The target is a protein containing DUF3224, a domain of unknown function. The site considered here is a largely nonpolar surface of beta strands, bordered by loops and by a leucine-rich stretch near the target's N-terminus.

Target sequence: MSENPRLPAACLLLALAVAGGVSPGARAAEPPSSPPPAREAPMTQHAQGLFDVKLSPLDLHDKAGGDARRGRMALDKTFHGDLDATGSGEMLTAAGDAQGSAGYVAIERVTGTLHGRSGSFALQHSGTLTRGTPELSITVVPDSGTGALAGISGRMTITISDGKHHYDFRYTLPQP

Starting design, a helical minibinder of 64 residues: MTLKDLKKLLDEEFKDYPKEIREELKEILEEELKNLNSEEMEILFIEFVEEMRKKIMYDFFESV

The target's strands contribute residues such as M91, Y104, L129, I160 and H165, while its loops carry A98, Q99, R131 and G132. Every structure and binding outcome below is a prediction from modeled complexes, and none is measured. Each variant makes one or more swaps in the binder and is compared with the baseline, the best design so far.

## Variant 1: M57N

Binder M57, in helix 3, rests against target A95 and A102. Predicted binding after M57N is worse than the baseline's, so methionine stays. The variant has no reliable modeled placement, but a short, polar amide is plausibly a poor substitute for a flexible nonpolar chain beside two alanines.

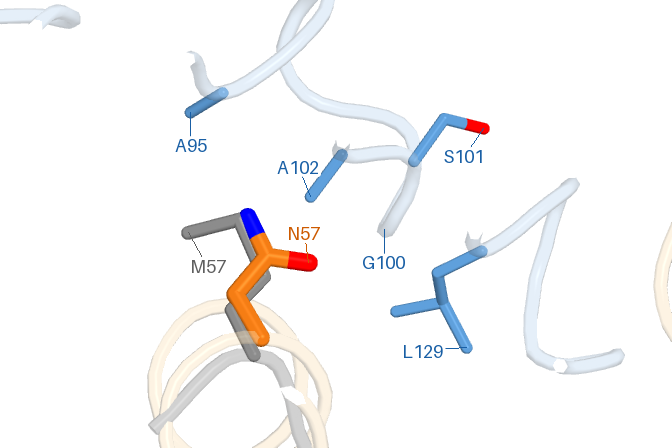
M57N near target A95, A102 and L129, with the old side chain gray, the new one orange and target residues blue. Only one of the repeated predictions is pictured each time, with dashes for its possible hydrogen bonds; the discussion ignores those that don't recur across predictions.

## Variant 2: Y17M

Y17, in a binder loop, lies against target Q99, R131 and G132 and hydrogen bonds to the Q99 backbone. With Y17M, computed binding is far weaker than the baseline's, and the swap is dropped. The new pose is too uncertain to interpret. Methionine probably cannot span the two target loops as the broad tyrosine side chain does.

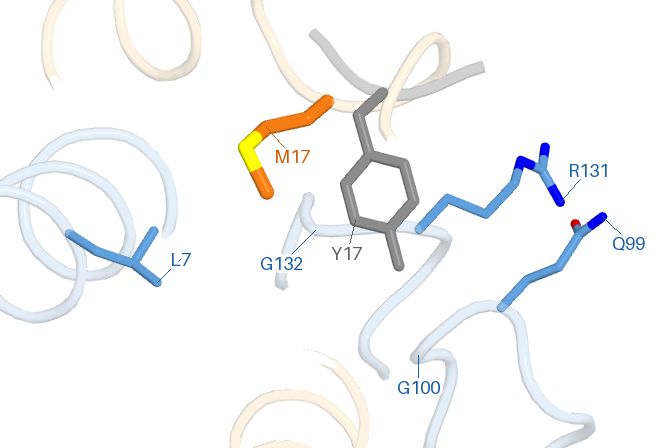
Y17M laid onto the earlier design's pose, near target Q99, G100, R131 and G132.

## Variant 3: R53H

Binder R53, in helix 3, hydrogen bonds to the backbone of target A98. For the R53H variant, binding is expected to persist about unchanged, and the baseline keeps arginine. Histidine instead touches and hydrogen bonds to target Q99, so one polar contact with this loop may simply stand in for another.

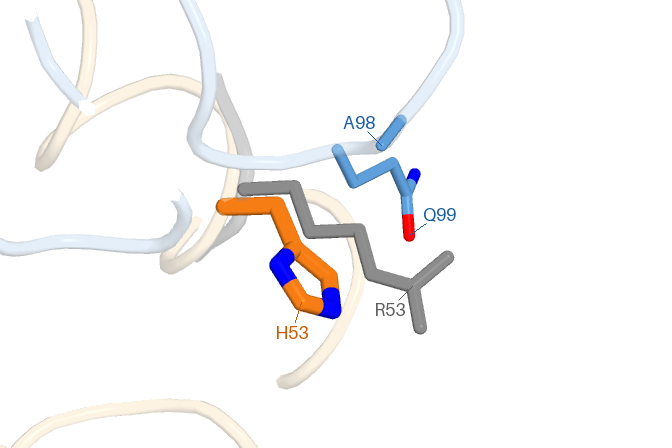
R53H beside target A98 and Q99.

## Variant 4: F61L

Near the end of helix 3, binder F61 contacts target M91, T93, A102 and Y104. The binder bearing F61L is predicted to engage the target more tightly, and it becomes the baseline.

Leucine meets the same residues. Elsewhere, binder V64 reaches target L75, and binder R53 gives up its bond to target A98 to lie against Q99. A smaller side chain that is still nonpolar may let the helix settle more comfortably onto the strands.

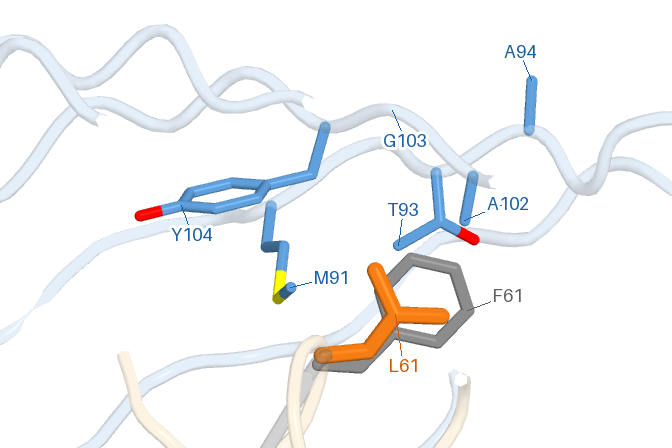
F61L among target M91, T93, A102 and Y104.

## Variant 5: L25F, L33W, M52Q and I56A

Binder L25 and L33 in helix 2 and M52 in helix 3 have no consistent target contact, while I56 grazes target L12, L129 and G132. With these four swaps, predicted affinity falls sharply, and none is kept.

No dependable pose emerges. Enlarging two nonpolar side chains, shrinking another and making a fourth polar could disturb the binder's own packing, but no single swap can be blamed.

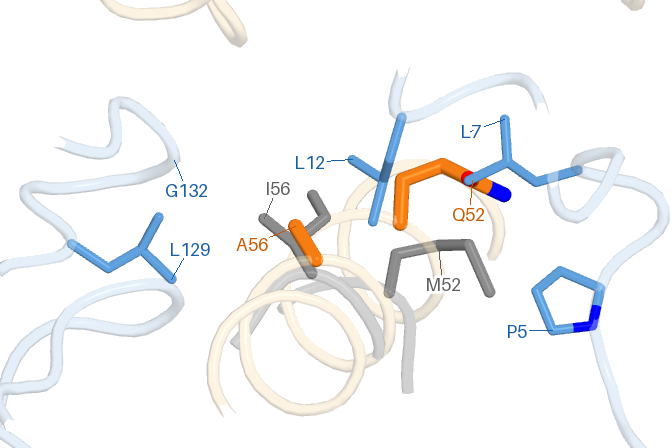
I56A and M52Q near target L7, L12, L129 and G132.

## Variant 6: P18S

Binder loop residue P18 sits against target G132. The bottom line on P18S is improved predicted binding, so it joins F61L in the baseline.

The backbone of S18 hydrogen bonds to the backbone of target R131. Unlike proline, serine has a backbone NH and more freedom to turn, either of which could allow this pairing. Its neighbors adjust too: binder D16 meets target A98, and binder Y17 lies against target Q99 and G100 but loses its hydrogen bond to Q99.

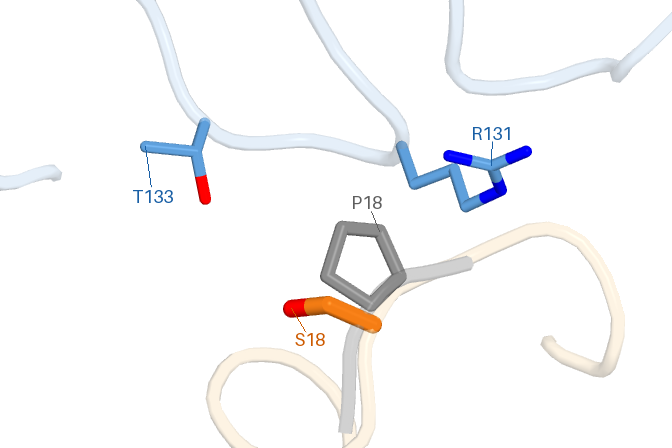
P18S near target R131 and T133, with the old binder laid onto the new pose.

## Variant 7: I21R, E32Q, E51K and S63T

In binder helix 2, I21 touches target G132, and E32 touches target L7 and P8. In helix 3, E51 skims target S2 and L7, and S63 meets target I158. Modeled binding after the four swaps is worse than the baseline's, so all are discarded.

R21 hydrogen bonds to the target G132 backbone and T63 to target Y104. However, Q32 and K51 hold no lasting contact, and binder L44 and K55 lose contacts with the target's N-terminal stretch. Those losses may outweigh the new bonds.

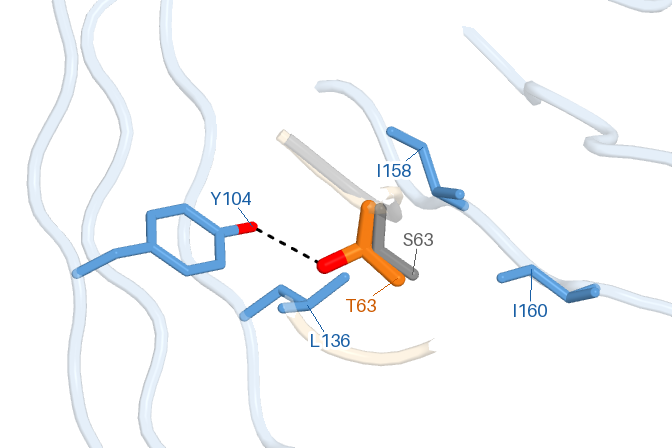
S63T near target Y104, L136, I158 and I160.

## Variant 8: I21V

I21V shortens the binder side chain that touches target G132. This variant's computed binding is on par with that of the baseline, which keeps isoleucine. Valine still reaches G132, suggesting that the extra carbon of isoleucine adds little.

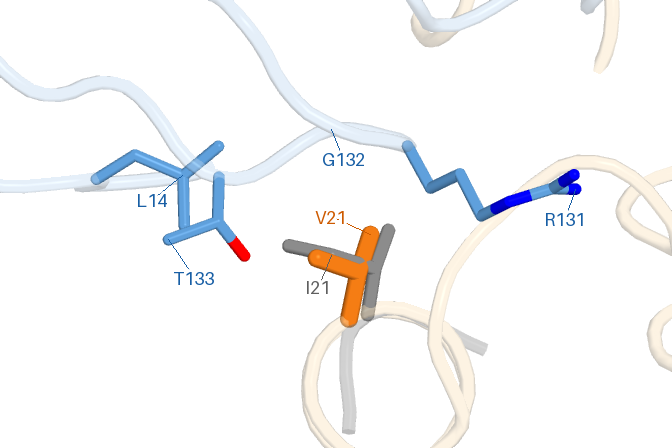
I21V near target R131, G132 and T133.

## Variant 9: D16E, M41Q, E51Y and D59E

Binder loop residue D16 contacts target A98. Along helix 3, M41 has no regular partner, E51 brushes target S2 and L7, and D59 leans on target I160. For this variant, binding is predicted to deteriorate, and the baseline stands.

E16 adds a hydrogen bond to the target Q99 backbone, Y51 lies on target L7, E59 keeps I160, and Q41 remains unengaged. Binder K55 loses target C11, but these contacts do not clearly explain the decline.

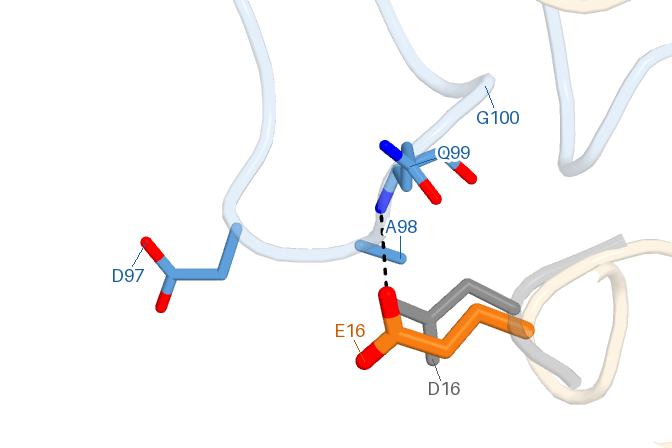
D16E beside target D97, A98, Q99 and G100.

## Variant 10: D59Q

D59Q removes the negative charge from the binder residue beside target I160. The binder bearing it is predicted to engage the target far less tightly, so aspartate stays.

Q59 turns to target L12 and bonds to its backbone. Meanwhile binder E62 loses target V53 and H165, and binder S63 loses target I158. The new contact seems to come at the cost of seating the end of helix 3 on the strands.

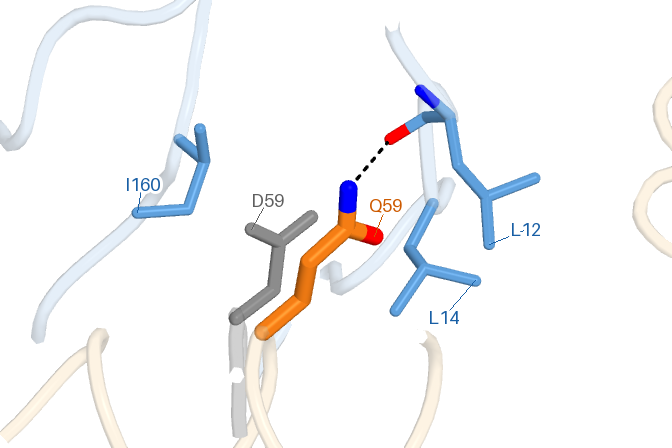
D59Q near target L12, L14 and I160.

## Variant 11: R53K

In the current baseline, binder R53 touches and hydrogen bonds to target Q99. The R53K variant's predicted affinity is roughly maintained, and the baseline is unchanged. Lysine makes the same contacts. Together with the histidine result, this suggests that several hydrogen bond donors can serve here.

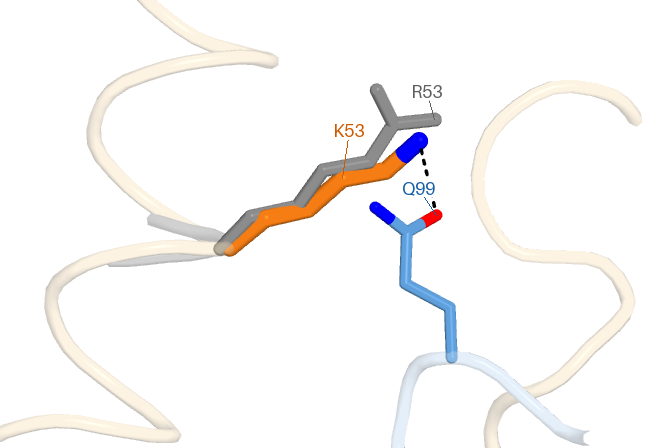
R53K beside target Q99.

## Variant 12: M52W

Binder M52, in helix 3, now makes glancing contact with target L12. The upshot of M52W is that modeled binding is essentially unaffected, and methionine remains. Tryptophan finds no lasting partner on the target, so its added surface probably goes unused.

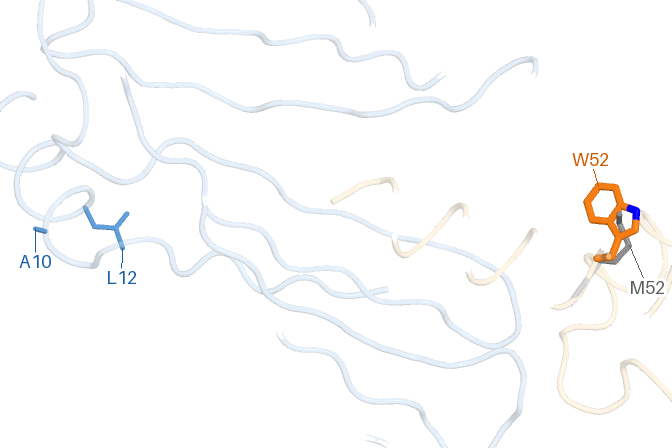
M52W near target A10 and L12.

## Variant 13: F60Y

Binder F60, in helix 3, nestles among target A102, G103, Y104, G127, T128, L129 and L136. Predicted binding after F60Y is far worse than the baseline's, so phenylalanine stays.

Tyrosine hydrogen bonds to the backbones of target T128 and E135 but leaves A102, G103 and L136. Binder Y17 also loses target Q99 and G100. Glycines in a strand leave room for a ring to lie close, and accommodating a hydroxyl probably shifts the ring out of that seat.

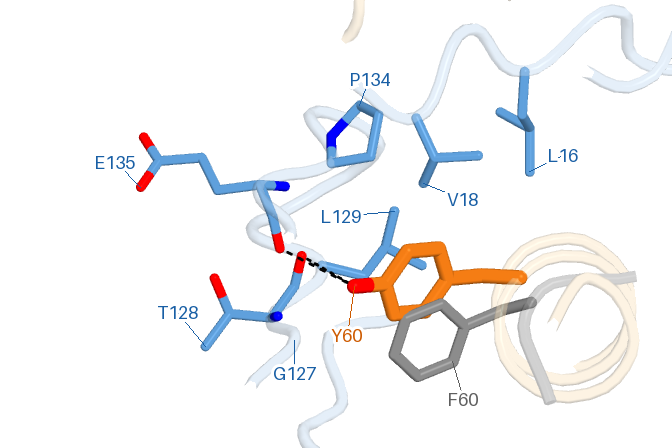
F60Y near target G127, T128, L129, P134 and E135.

## Variant 14: I43E

Binder I43, in helix 3, has no persistent contact with the target. With I43E, computed binding is about level with the baseline's, and the swap is not adopted. Glutamate forms a salt bridge with target R6, but such a pair may barely repay the cost of drawing its charges away from water.

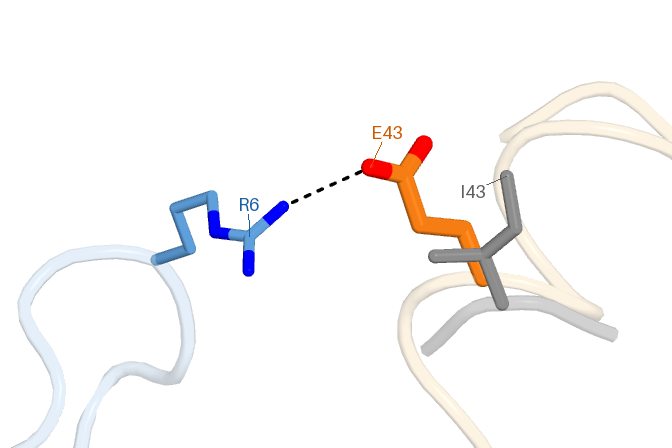
I43E beside target R6.

## Variant 15: Y17G, E32Y, E47D and D59N

Binder Y17 spans target Q99, G100, R131 and G132, and binder E32 touches target L7 and P8. In helix 3, E47 hydrogen bonds to target N4, and D59 meets target I160. For this variant, binding is expected to deteriorate greatly, and all four swaps are dropped.

The binder cannot be placed with confidence. Losing the Y17 ring or the D59 charge would fit earlier results, but neither effect is isolated here.

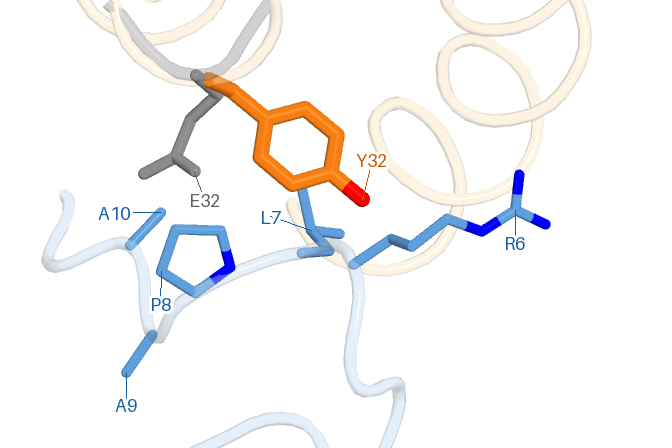
E32Y laid onto the earlier design's pose, near target R6, L7 and P8.

## Variant 16: E47V

E47V replaces the binder glutamate that hydrogen bonds to target N4. The resulting binder is predicted to engage the target about as tightly as the baseline, which keeps glutamate. Valine holds no regular contact, and binder L44 loses target R6, so these contacts probably contribute little.

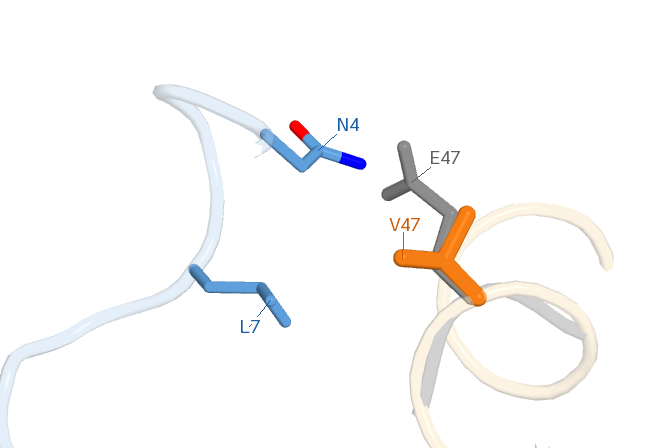
E47V near target N4 and L7.

## Variant 17: Y17F

Y17F removes the hydroxyl from the binder ring lying against target Q99, G100, R131 and G132. Predicted affinity decreases, and tyrosine stays. Phenylalanine touches the same residues, and the baseline tyrosine no longer bonds to Q99, so the contacts do not explain the loss. The decline is milder than with methionine earlier, suggesting that both ring and hydroxyl matter.

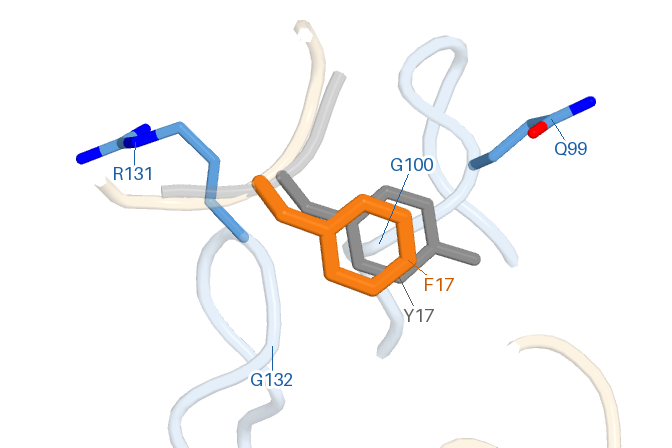
Y17F among target Q99, G100, R131 and G132.

## Variant 18: I21V, R53K, D59E and E62S

Binder I21, R53 and D59 contact target G132, Q99 and I160, respectively. Binder E62, in helix 3, touches target V53 and H165 and hydrogen bonds to the latter. The bottom line on these swaps is improved predicted binding, and all four enter the baseline.

V21, K53 and E59 keep their partners. S62 leaves V53 but holds H165, adding a hydrogen bond through its own backbone, which may secure the helix end. I21V and R53K each change little alone, while D59E and E62S are never tried alone, so the credit belongs to the group.

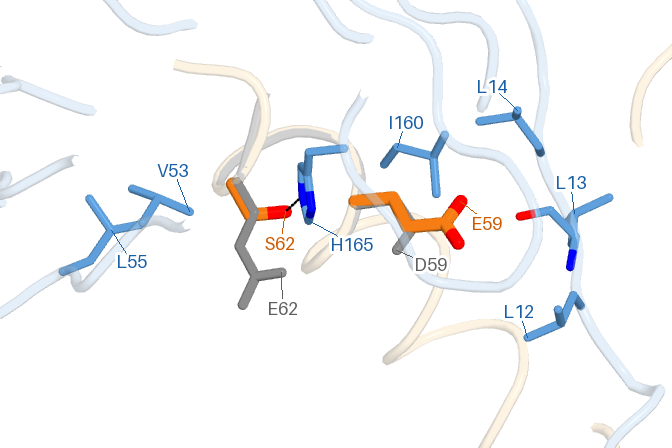
E62S and D59E near target V53, I160 and H165.

## What the predictions favor

The best design carries P18S, I21V, R53K, D59E, F61L and E62S. It is predicted to bind far better than the starting design, and its interface is modeled with confidence.

Final sequence: MTLKDLKKLLDEEFKDYSKEVREELKEILEEELKNLNSEEMEILFIEFVEEMKKKIMYEFLSSV

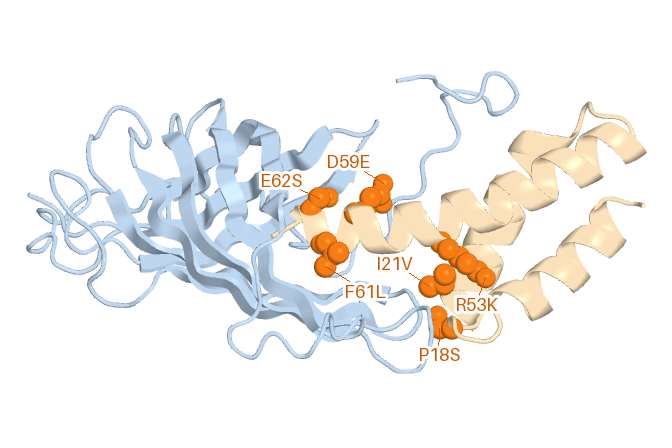
The whole final complex, with the target pale blue, the binder pale orange and side chains that differ from the start as orange spheres.

The predictions favor nonpolar side chains where binder helix 3 crosses the target's strands: phenylalanine at 60, methionine at 57, and leucine over phenylalanine at 61, although L61 is not a steady contact in the final model. Binder V64 extends this patch to target L75, M91 and Y104. Nearby, the favored designs keep an acidic residue at binder position 59, beside target I160, and a hydrogen bonding residue at 62, facing target H165.

In the binder loop, the predictions favor tyrosine at 17 to span two target loops and serine at 18 to pair with the backbone of target R131. Binder position 21 accepts isoleucine or valine, and 53 accepts arginine, lysine or histidine. The single swaps at binder positions 43, 47 and 52 make little predicted difference.

The changes to avoid in the binder are a hydroxyl on the ring at 60, asparagine at 57, glutamine at 59, and loss of the ring or hydroxyl at 17. Against this target, the predictions favor preserving close packing over adding a hydrogen bond that displaces it.